The target is a 4-hydroxybenzoyl-CoA thioesterase/acyl-CoA thioester hydrolase with the sequence: MSAFQLPVRVYIEDTDAGGIVYYVNYLKYMERARSEWLRAQGITQRELFEAGIQLVVHRLECRYAKPARLDDGLEVSAAILSHGRARLQFGQAVTRRGEPLCEARVDIACVDAARLRPVAWPPALAEVLARHPSAQPQA

The starting binder is a 117-residue nanobody (VHH) with the sequence: QVQLVESGGGLVQPGGSLRLSCAASRSLSSFLLVGWYRQAPGKERESVASHFGSWITTYADSVKGRFTISRDNAKNTVYLQMNSLKPEDTAVYYCTTLERYSTPYSWGQGTQVTVSS

Predicted starting complex, target first:
């Protein structure tokens, strides 16, 4: 699986008094999509944490084009844009029936949970990253 | 099934320029990501430049300021303008696209770029 999409229904808890999704909740939707992308590769956040590894957001840039509203069905994507030894950049989009509502660049660092210092990807995750576009042209 | 055809590669002197083209068999608006990837002999393959969504452009550090990705939706074509070329830019360059929703990445056959005097 080269890219990931998570279906999300907007619930009343996600909205403000005006009935639109509060901006922080888009970031939560995107985090869920990244966690489910890992799970689809056979890797859970818990397993990483138990191995002394954390994936932390180093930098995030987000643009909000249009609001999501109560009961909207959303698609939350997660695609790898680039990766290195201990860093990973995601492109993520929140869409409603193909219409982009929010798009983000999310920079992830792999760190030692105890000292929060950069560390290399654990082997299982390194193998997953090697299979993404930066490593495997099909032709 | 998306077909991607790269062109514009060749031999160029250091400091020269090339423009790579990638013609797609579908509308570029159907893709979540379009981009360029390269592999030099004996090296790992690497992402060079990509567009994701409507505004996200990413460049490898080694090409920032020298390379520019662009696209022409009317021609279903993605471009890579490569300026100030260096011998370390010598590689096979591949076009890649990602369609929305669970579709694997599509790849072209590649075009050779050689930077040598």
């Amino acid at each position: 699986m080269s890219a990931f999409q998570l279906p999300v229904r907007v619930y009343i808890e996600d909205t403000d008094a005006g009935g639109i999704v509060y901006y922080v909740n888009y970031l939560k939707y995107m985090e869920r999509a990244r966690s489910e992308w890992l799970r689809a590769q056979g890797i859970t956040q818990r397993e990483l944490f138990e191995a002394g590894i954390q994936l932390v957001v180093h930098r995030l840039e987000c643009r909000y084009a249009k609001p999501a509203r109560l009961d909207d069905g959303l698609e939350v994507s997660a695609a790898i844009l680039s990766h290195g030894r201990a860093r990973l950049q995601f492109g993520q989009a929140v869409t409603r029936r193909g219409e982009p509502l929010c798009e983000a660049r999310v920079d992830i660092a792999c760190v030692d949970a105890a000292r929060l210092r950069p560390v290399a990807w654990p082997p299982a995750l390194a193998e997953v990253l090697a299979r993404h576009p930066s490593a495997q042209p099909q032709a | 099934q998306v077909q991607l055809v790269e062109s514009g590669g060749g031999l160029v002197q250091p400091g020269g320029s090339l423009r790579l083209s990638c013609a797609a068999s579908r509308s570029l608006s159907s893709f979540l990501l379009v981009g360029w990837y390269r592999q030099a002999p004996g090296k790992e393959r690497e992402s060079v430049a990509s567009h994701f969504g409507s505004w996200i452009t990413t460049y490898a550090d080694s090409v920032k300021g020298r390379f520019t990705i662009s696209r022409d939706n009317a021609k279903n074509t993605v471009y890579l303008q490569m300026n100030s070329l260096k011998p370390e830019d010598t590689a096979v360059y591949y076009c890649t696209t990602l369609e929305r929703y669970s579709t694997p990445y599509s790849w072209g056959q590649g075009t050779q770029v050689t930077v040598s005097s």

Residues are numbered sequentially along each chain, without an antibody numbering scheme. All structures and binding outcomes described here are computational predictions, not measurements.

The site consists of target β-strands and loops near the two termini. In CDR2 of the starting binder, Phe52 rests on target Ala79, Leu81, Gly91, Gln92 and Ala93. Binder residues Ser54 to Thr57 run along target Glu103 to Arg105, and binder Thr58 hydrogen-bonds to target Gln89. CDR3 meets the target's N-terminal segment, while framework Tyr37 and Trp107 lie against target Pro133. Each mutation is made in the best binder so far, termed the baseline, and compared with it.

## Trial 1: Y105F

Our calculations indicate that Y105F, in CDR3, is roughly neutral toward complex formation. Binder Tyr105 lies against target Ser2 and Pro133, whereas phenylalanine contacts Met1 and Ser2. Binder Phe52 also loses contact with target Ala79. The tyrosine hydroxyl appears dispensable, but its removal brings no advantage, and Tyr105 is retained.

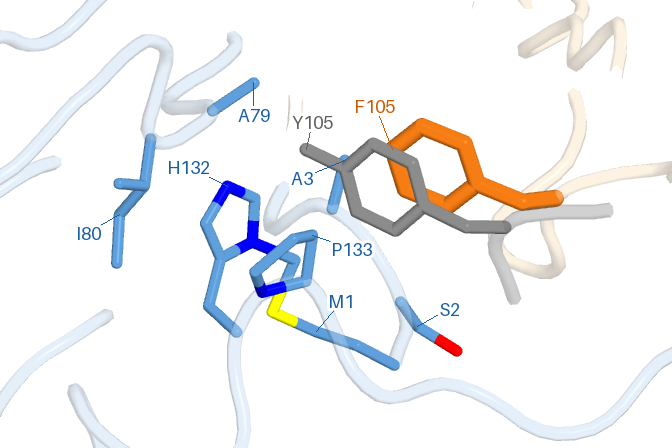
Y105F near target Met1, Ser2, His132 and Pro133, with the old side chain in gray, the new one in orange and target residues in blue. Only one of the repeated predictions is pictured each time, with dashes for its possible hydrogen bonds; the text counts only contacts that most of the models share.

## Trial 2: F52I

If F52I were made in CDR2, predicted binding would be severely compromised. Binder Phe52 covers the target strands around Ala79, Leu81 and Gly91, where small residues probably leave room for a flat ring. Isoleucine is hydrophobic but shorter and β-branched, and may fit this surface poorly. The variant cannot be placed reliably on the target, so its contacts are unknown, and it is discarded.

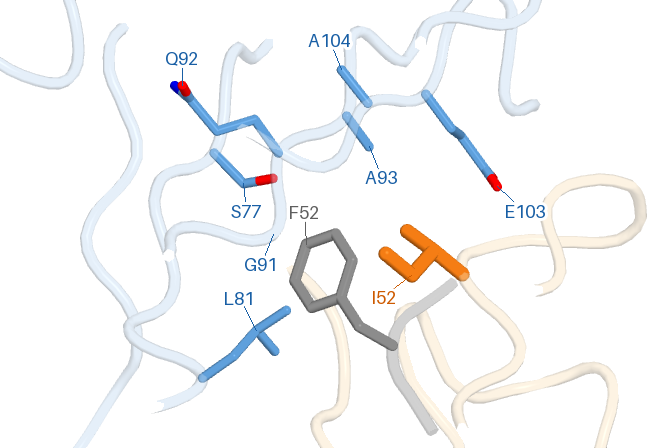
F52I with target Leu81, Gly91, Gln92 and Ala93.

## Trial 3: F52N

Judged against the baseline, the F52N variant's modelled hold on the target is far looser. Asparagine offers a small polar amide to the largely nonpolar patch that the ring occupied, which plausibly sacrifices both packing and hydrophobic burial. No dependable bound structure emerges to test this reading. The baseline is unchanged.

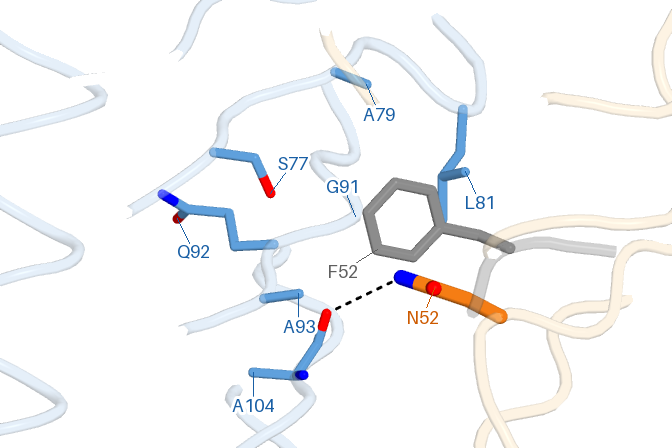
F52N with target Ala79, Leu81, Gly91 and Ala93.

## Trial 4: F52M

Following F52M, the binder is expected to bind much less tightly. Methionine approaches phenylalanine in size and hydrophobicity, yet the position of this variant on the target is also uncertain. Nonpolar bulk alone therefore seems insufficient, and the rigid, planar ring may be what the patch requires. Phe52 is kept.

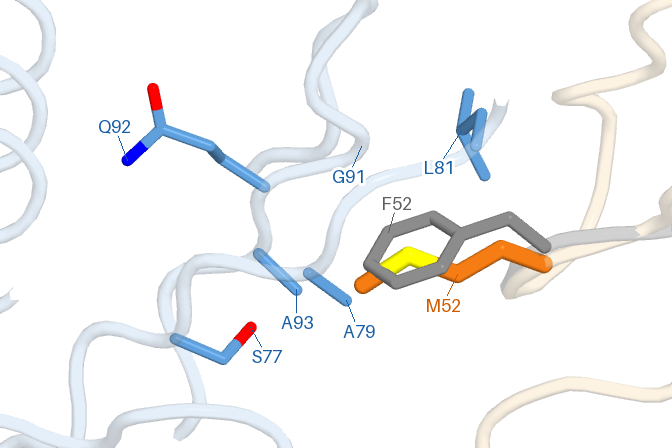
F52M with target Ala79, Leu81, Gln92 and Ala93.

## Trial 5: T58S

The T58S variant, altered in CDR2, is assessed against the baseline, and its predicted binding is better. Serine preserves the hydrogen bond that threonine made to target Gln89 and adds packing against target Leu81. In the binder framework, Ser47 gains a hydrogen bond to the backbone of target Leu81, and Asp61 forms a salt bridge with target Arg87. Removing the threonine methyl group may let this face of the nanobody settle closer to the strands. T58S is carried forward in the new baseline.

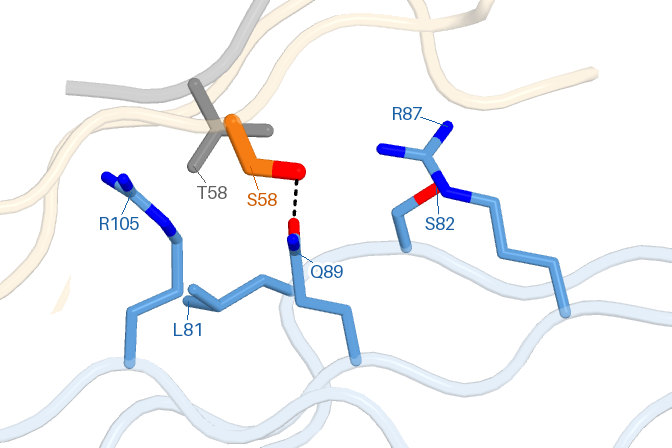
T58S with target Leu81, Ser82, Arg87 and Gln89.

## Trial 6: Y101F

Our calculations indicate that Y101F, in CDR3, leaves complex formation about as favorable as before. In the baseline, binder Tyr101 lies against target Ala3, Phe4 and Gln5, whereas phenylalanine makes no persistent contact. Meanwhile, target Ser82 gains packing from binder Ser47 and a hydrogen bond from binder Ser58. Either these changes offset one another or the tyrosine contacts contribute little. The mutation is not adopted.

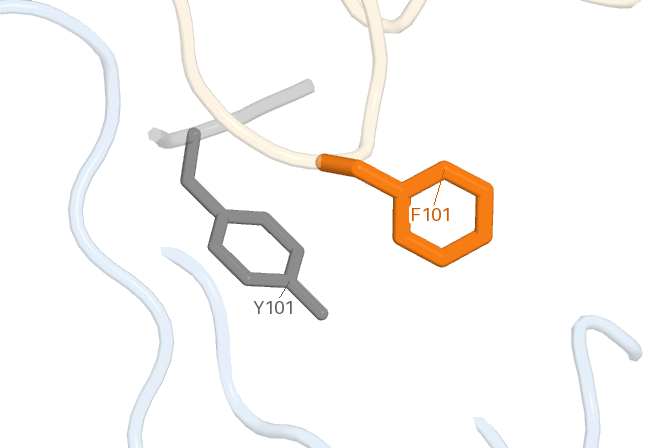
Y101F, with the old binder superposed on the new pose and no target residue near enough to be drawn.

## Trial 7: S50R

If S50R were introduced in CDR2, binding would be expected to suffer greatly. Binder Ser50 only grazes target Leu81. Arginine reaches further, hydrogen-bonding to the backbone of target Ile80 and packing against Leu81 and Pro133. However, binder Tyr37 loses its hydrogen bond to target His132, binder Tyr105 no longer rests on that histidine, and binder Ser47 loses its bond to the Leu81 backbone. The long, charged side chain seems to make its own contacts at the expense of its neighbors' fit. Ser50 is retained.

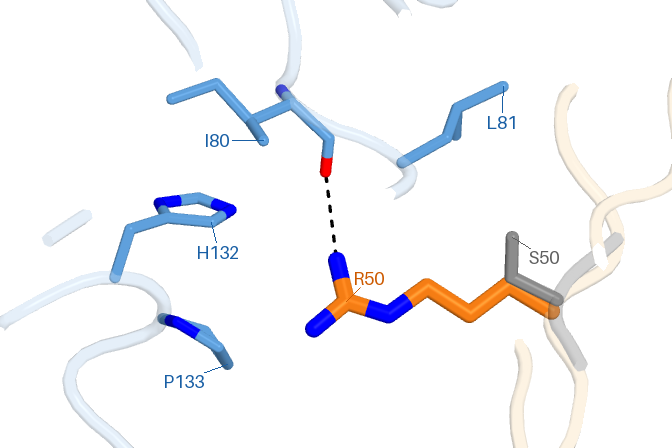
S50R with target Ile80, Leu81, His132 and Pro133.

## Trial 8: Y101P

Following Y101P, the binder is predicted to bind more tightly. Proline keeps the tyrosine's contacts with target Ala3 and Gln5 and exchanges Phe4 for Ser77. Binder Ser47 and Ser58 also engage target Ser82, but they did so with the neutral Y101F, so those contacts alone are unlikely to explain the gain. The compact proline ring may fit this spot better or restrain CDR3 in a suitable conformation. The baseline now carries T58S/Y101P.

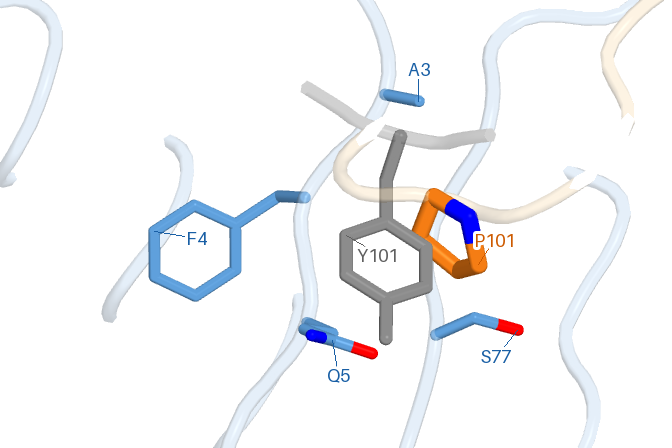
Y101P with target Ala3, Phe4, Gln5 and Ser77.

## Trial 9: F52Q

Relative to the baseline, the F52Q variant's computed hold on the target is much weaker. Glutamine is longer than asparagine, but it is flexible and polar, and presumably cannot replace the ring over target Ala79, Leu81 and Gly91 to Ala93. The modelled complex is too uncertain for new contacts to be assigned. The mutation is rejected.

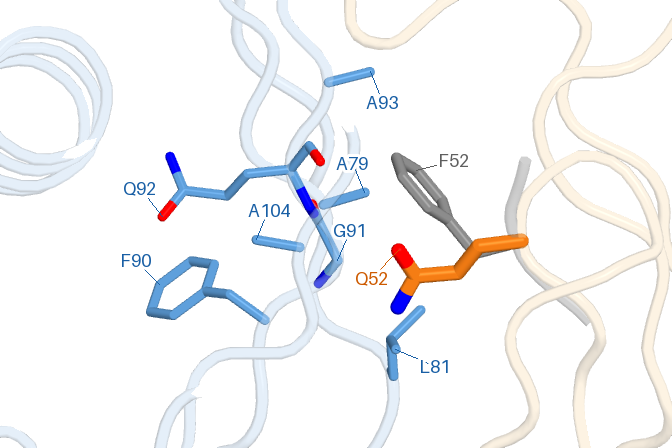
F52Q, with the variant superposed on the earlier design's pose, beside target Ala79, Leu81, Gly91 and Ala93.

## Trial 10: S58A

The S58A variant is compared with the baseline, and its predicted binding is essentially equivalent. Alanine still touches target Leu81 but cannot make the serine's hydrogen bonds to target Ser82 and Gln89. Packing between binder Ser47 and target Ser82 is also lost. That these losses are tolerated suggests that the benefit of T58S comes more from a smaller, unbranched side chain than from hydrogen bonding. Ser58 stays in the baseline.

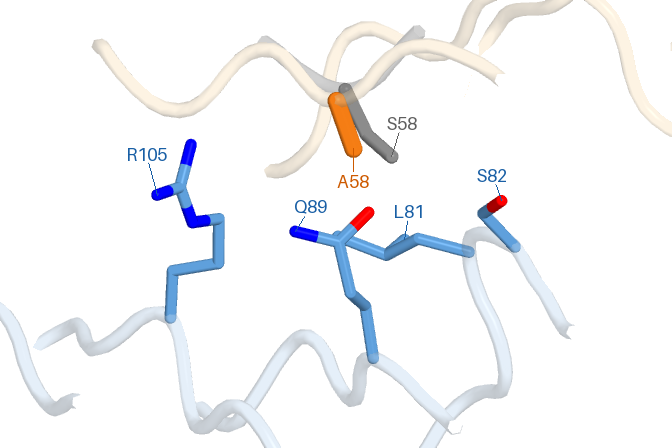
S58A with target Leu81, Ser82, Gln89 and Arg105.

## Trial 11: F31L

Our calculations indicate that F31L, in CDR1, has little effect on complex formation. Neither phenylalanine nor leucine contacts the target consistently, which probably accounts for the tolerance. The hydrogen bond from binder Ser58 to target Ser82 disappears, again without evident cost. Phe31 is retained.

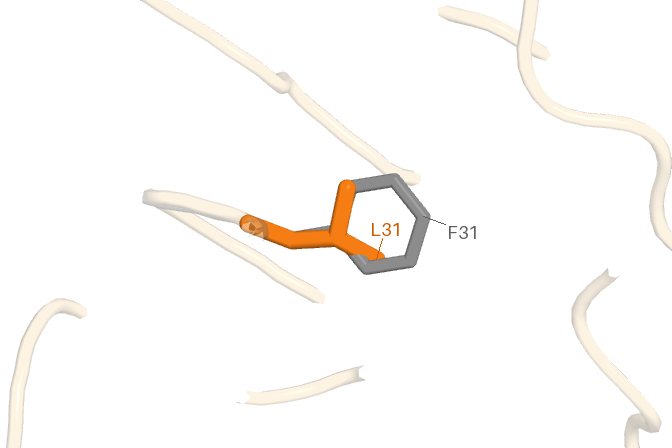
F31L, with no target residue near enough to be drawn.

## Trial 12: L98K

If L98K were made in CDR3, modelled binding would be strongly impaired. Binder Leu98 makes only marginal contact with target Ala3, and lysine packs against the same residue. Binder Phe52 loses contact with target Ala79, but that loss was harmless with Y105F, so the contacts do not explain the result. One possibility is that leucine supports the loop's fold from a sheltered position where a charge is costly. Leu98 is kept.

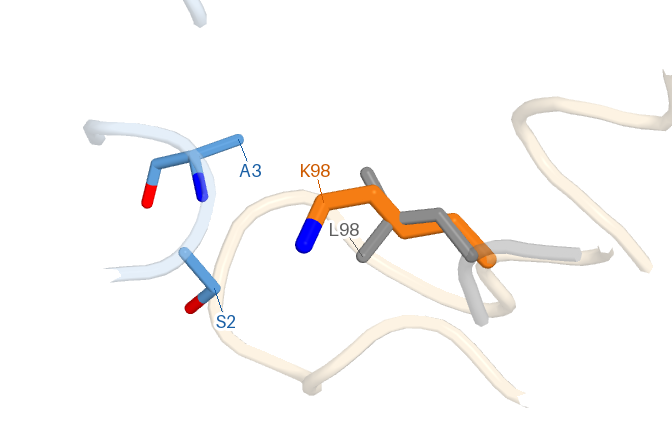
L98K with target Ser2 and Ala3.

## Trial 13: L32S

Judged against the baseline, the CDR1 variant L32S has a looser predicted hold on the target. Binder Leu32 brushes target Ser77, whereas serine has no stable partner. Elsewhere, binder Ser50 gains a hydrogen bond to the target Leu81 backbone and binder Tyr105 gains contact with target Ser2, while binder Ser47 parts from target Ser82. These mixed changes give no clear cause, although the leucine may help to brace the neighboring binding loops. The baseline is unchanged.

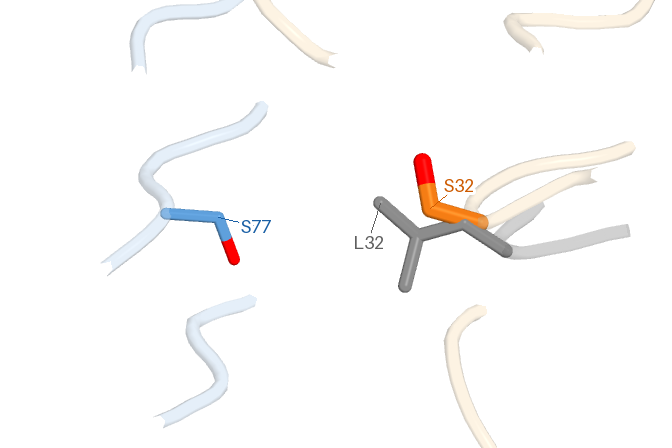
L32S with target Ser77.

## Trial 14: F52T

Following F52T, the binder is predicted to bind far less tightly. Of the target patch beneath the phenylalanine, threonine reaches only Leu81. The surrounding interface shifts: binder Ser50 bonds to the target Leu81 backbone, and binder Trp55 and Ile56 pick up target Ala104 and Gly91, respectively. Binder Ser47 loses its contacts with target Leu81 and Ser82, and binder Pro101 leaves target Gln5. The rearrangement apparently cannot compensate for the missing ring, and Phe52 remains.

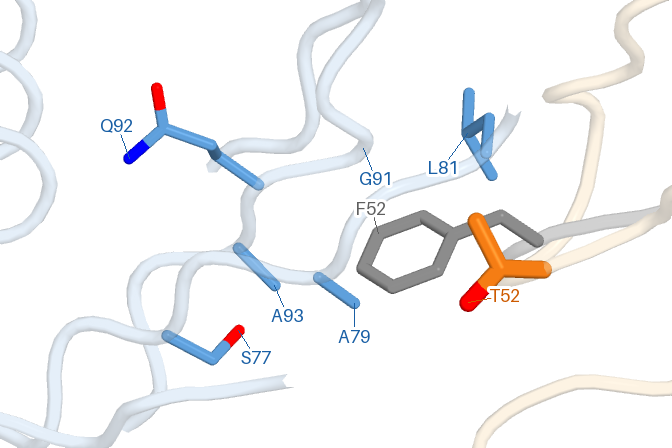
F52T with target Ala79, Leu81, Gly91, Gln92 and Ala93.

## Trial 15: Y59F

The Y59F variant, altered in CDR2, is evaluated against the baseline, and its computed binding is about the same. Both tyrosine and phenylalanine hydrogen-bond to target Arg87 through the binder backbone, an interaction that should not depend on the side-chain hydroxyl. Tyr59 is retained.

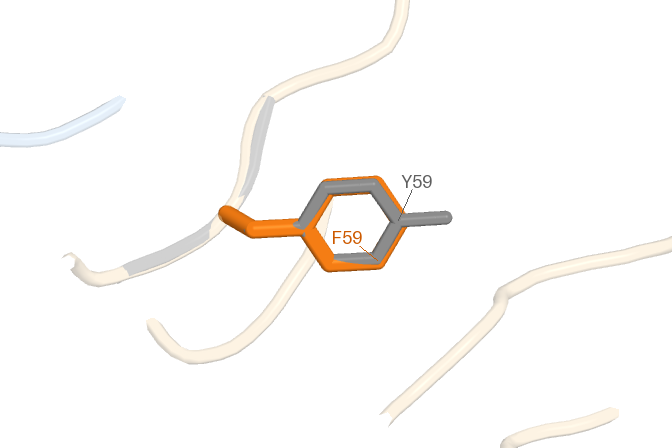
Y59F, with no target residue close enough to be shown.

## Final design

The best design overall carries T58S/Y101P and is predicted to bind far better than the starting nanobody, with a confidently modelled interface. Its sequence is: QVQLVESGGGLVQPGGSLRLSCAASRSLSSFLLVGWYRQAPGKERESVASHFGSWITSYADSVKGRFTISRDNAKNTVYLQMNSLKPEDTAVYYCTTLERPSTPYSWGQGTQVTVSS

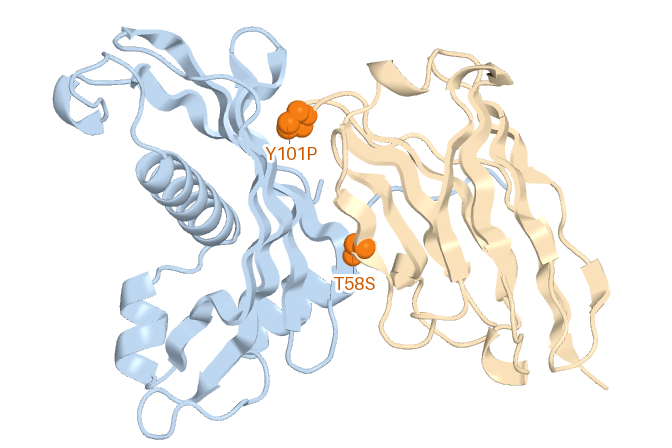
The final complex, with the target in pale blue, the binder in pale orange and the side chains changed by T58S/Y101P as orange spheres.

The predictions favor an interface centered on CDR2, with phenylalanine at binder position 52 covering target Ala79, Leu81 and Gly91 to Ala93. Nearby, binder Ser54 and Trp55 hydrogen-bond to target Glu103, and binder Ile56 packs along the same strand. Framework Tyr37, Arg45 and Trp107 gather around target Pro133, and framework Asp61 pairs with target Arg87. These supporting residues were not mutated, so their importance is inferred from contacts alone.

At binder position 58, facing target Leu81, the predictions favor a small, unbranched side chain, with serine and alanine performing alike. At position 101, beside target Ala3, Gln5 and Ser77, they favor proline over tyrosine or phenylalanine. The hydroxyls of binder Tyr59 and Tyr105 appear optional, and position 31 accepts leucine. The changes to avoid, on these predictions, are aliphatic or polar replacements for binder Phe52, a bulky arginine in place of Ser50, and serine for Leu32 or lysine for Leu98, even though both leucines make little direct contact with the target.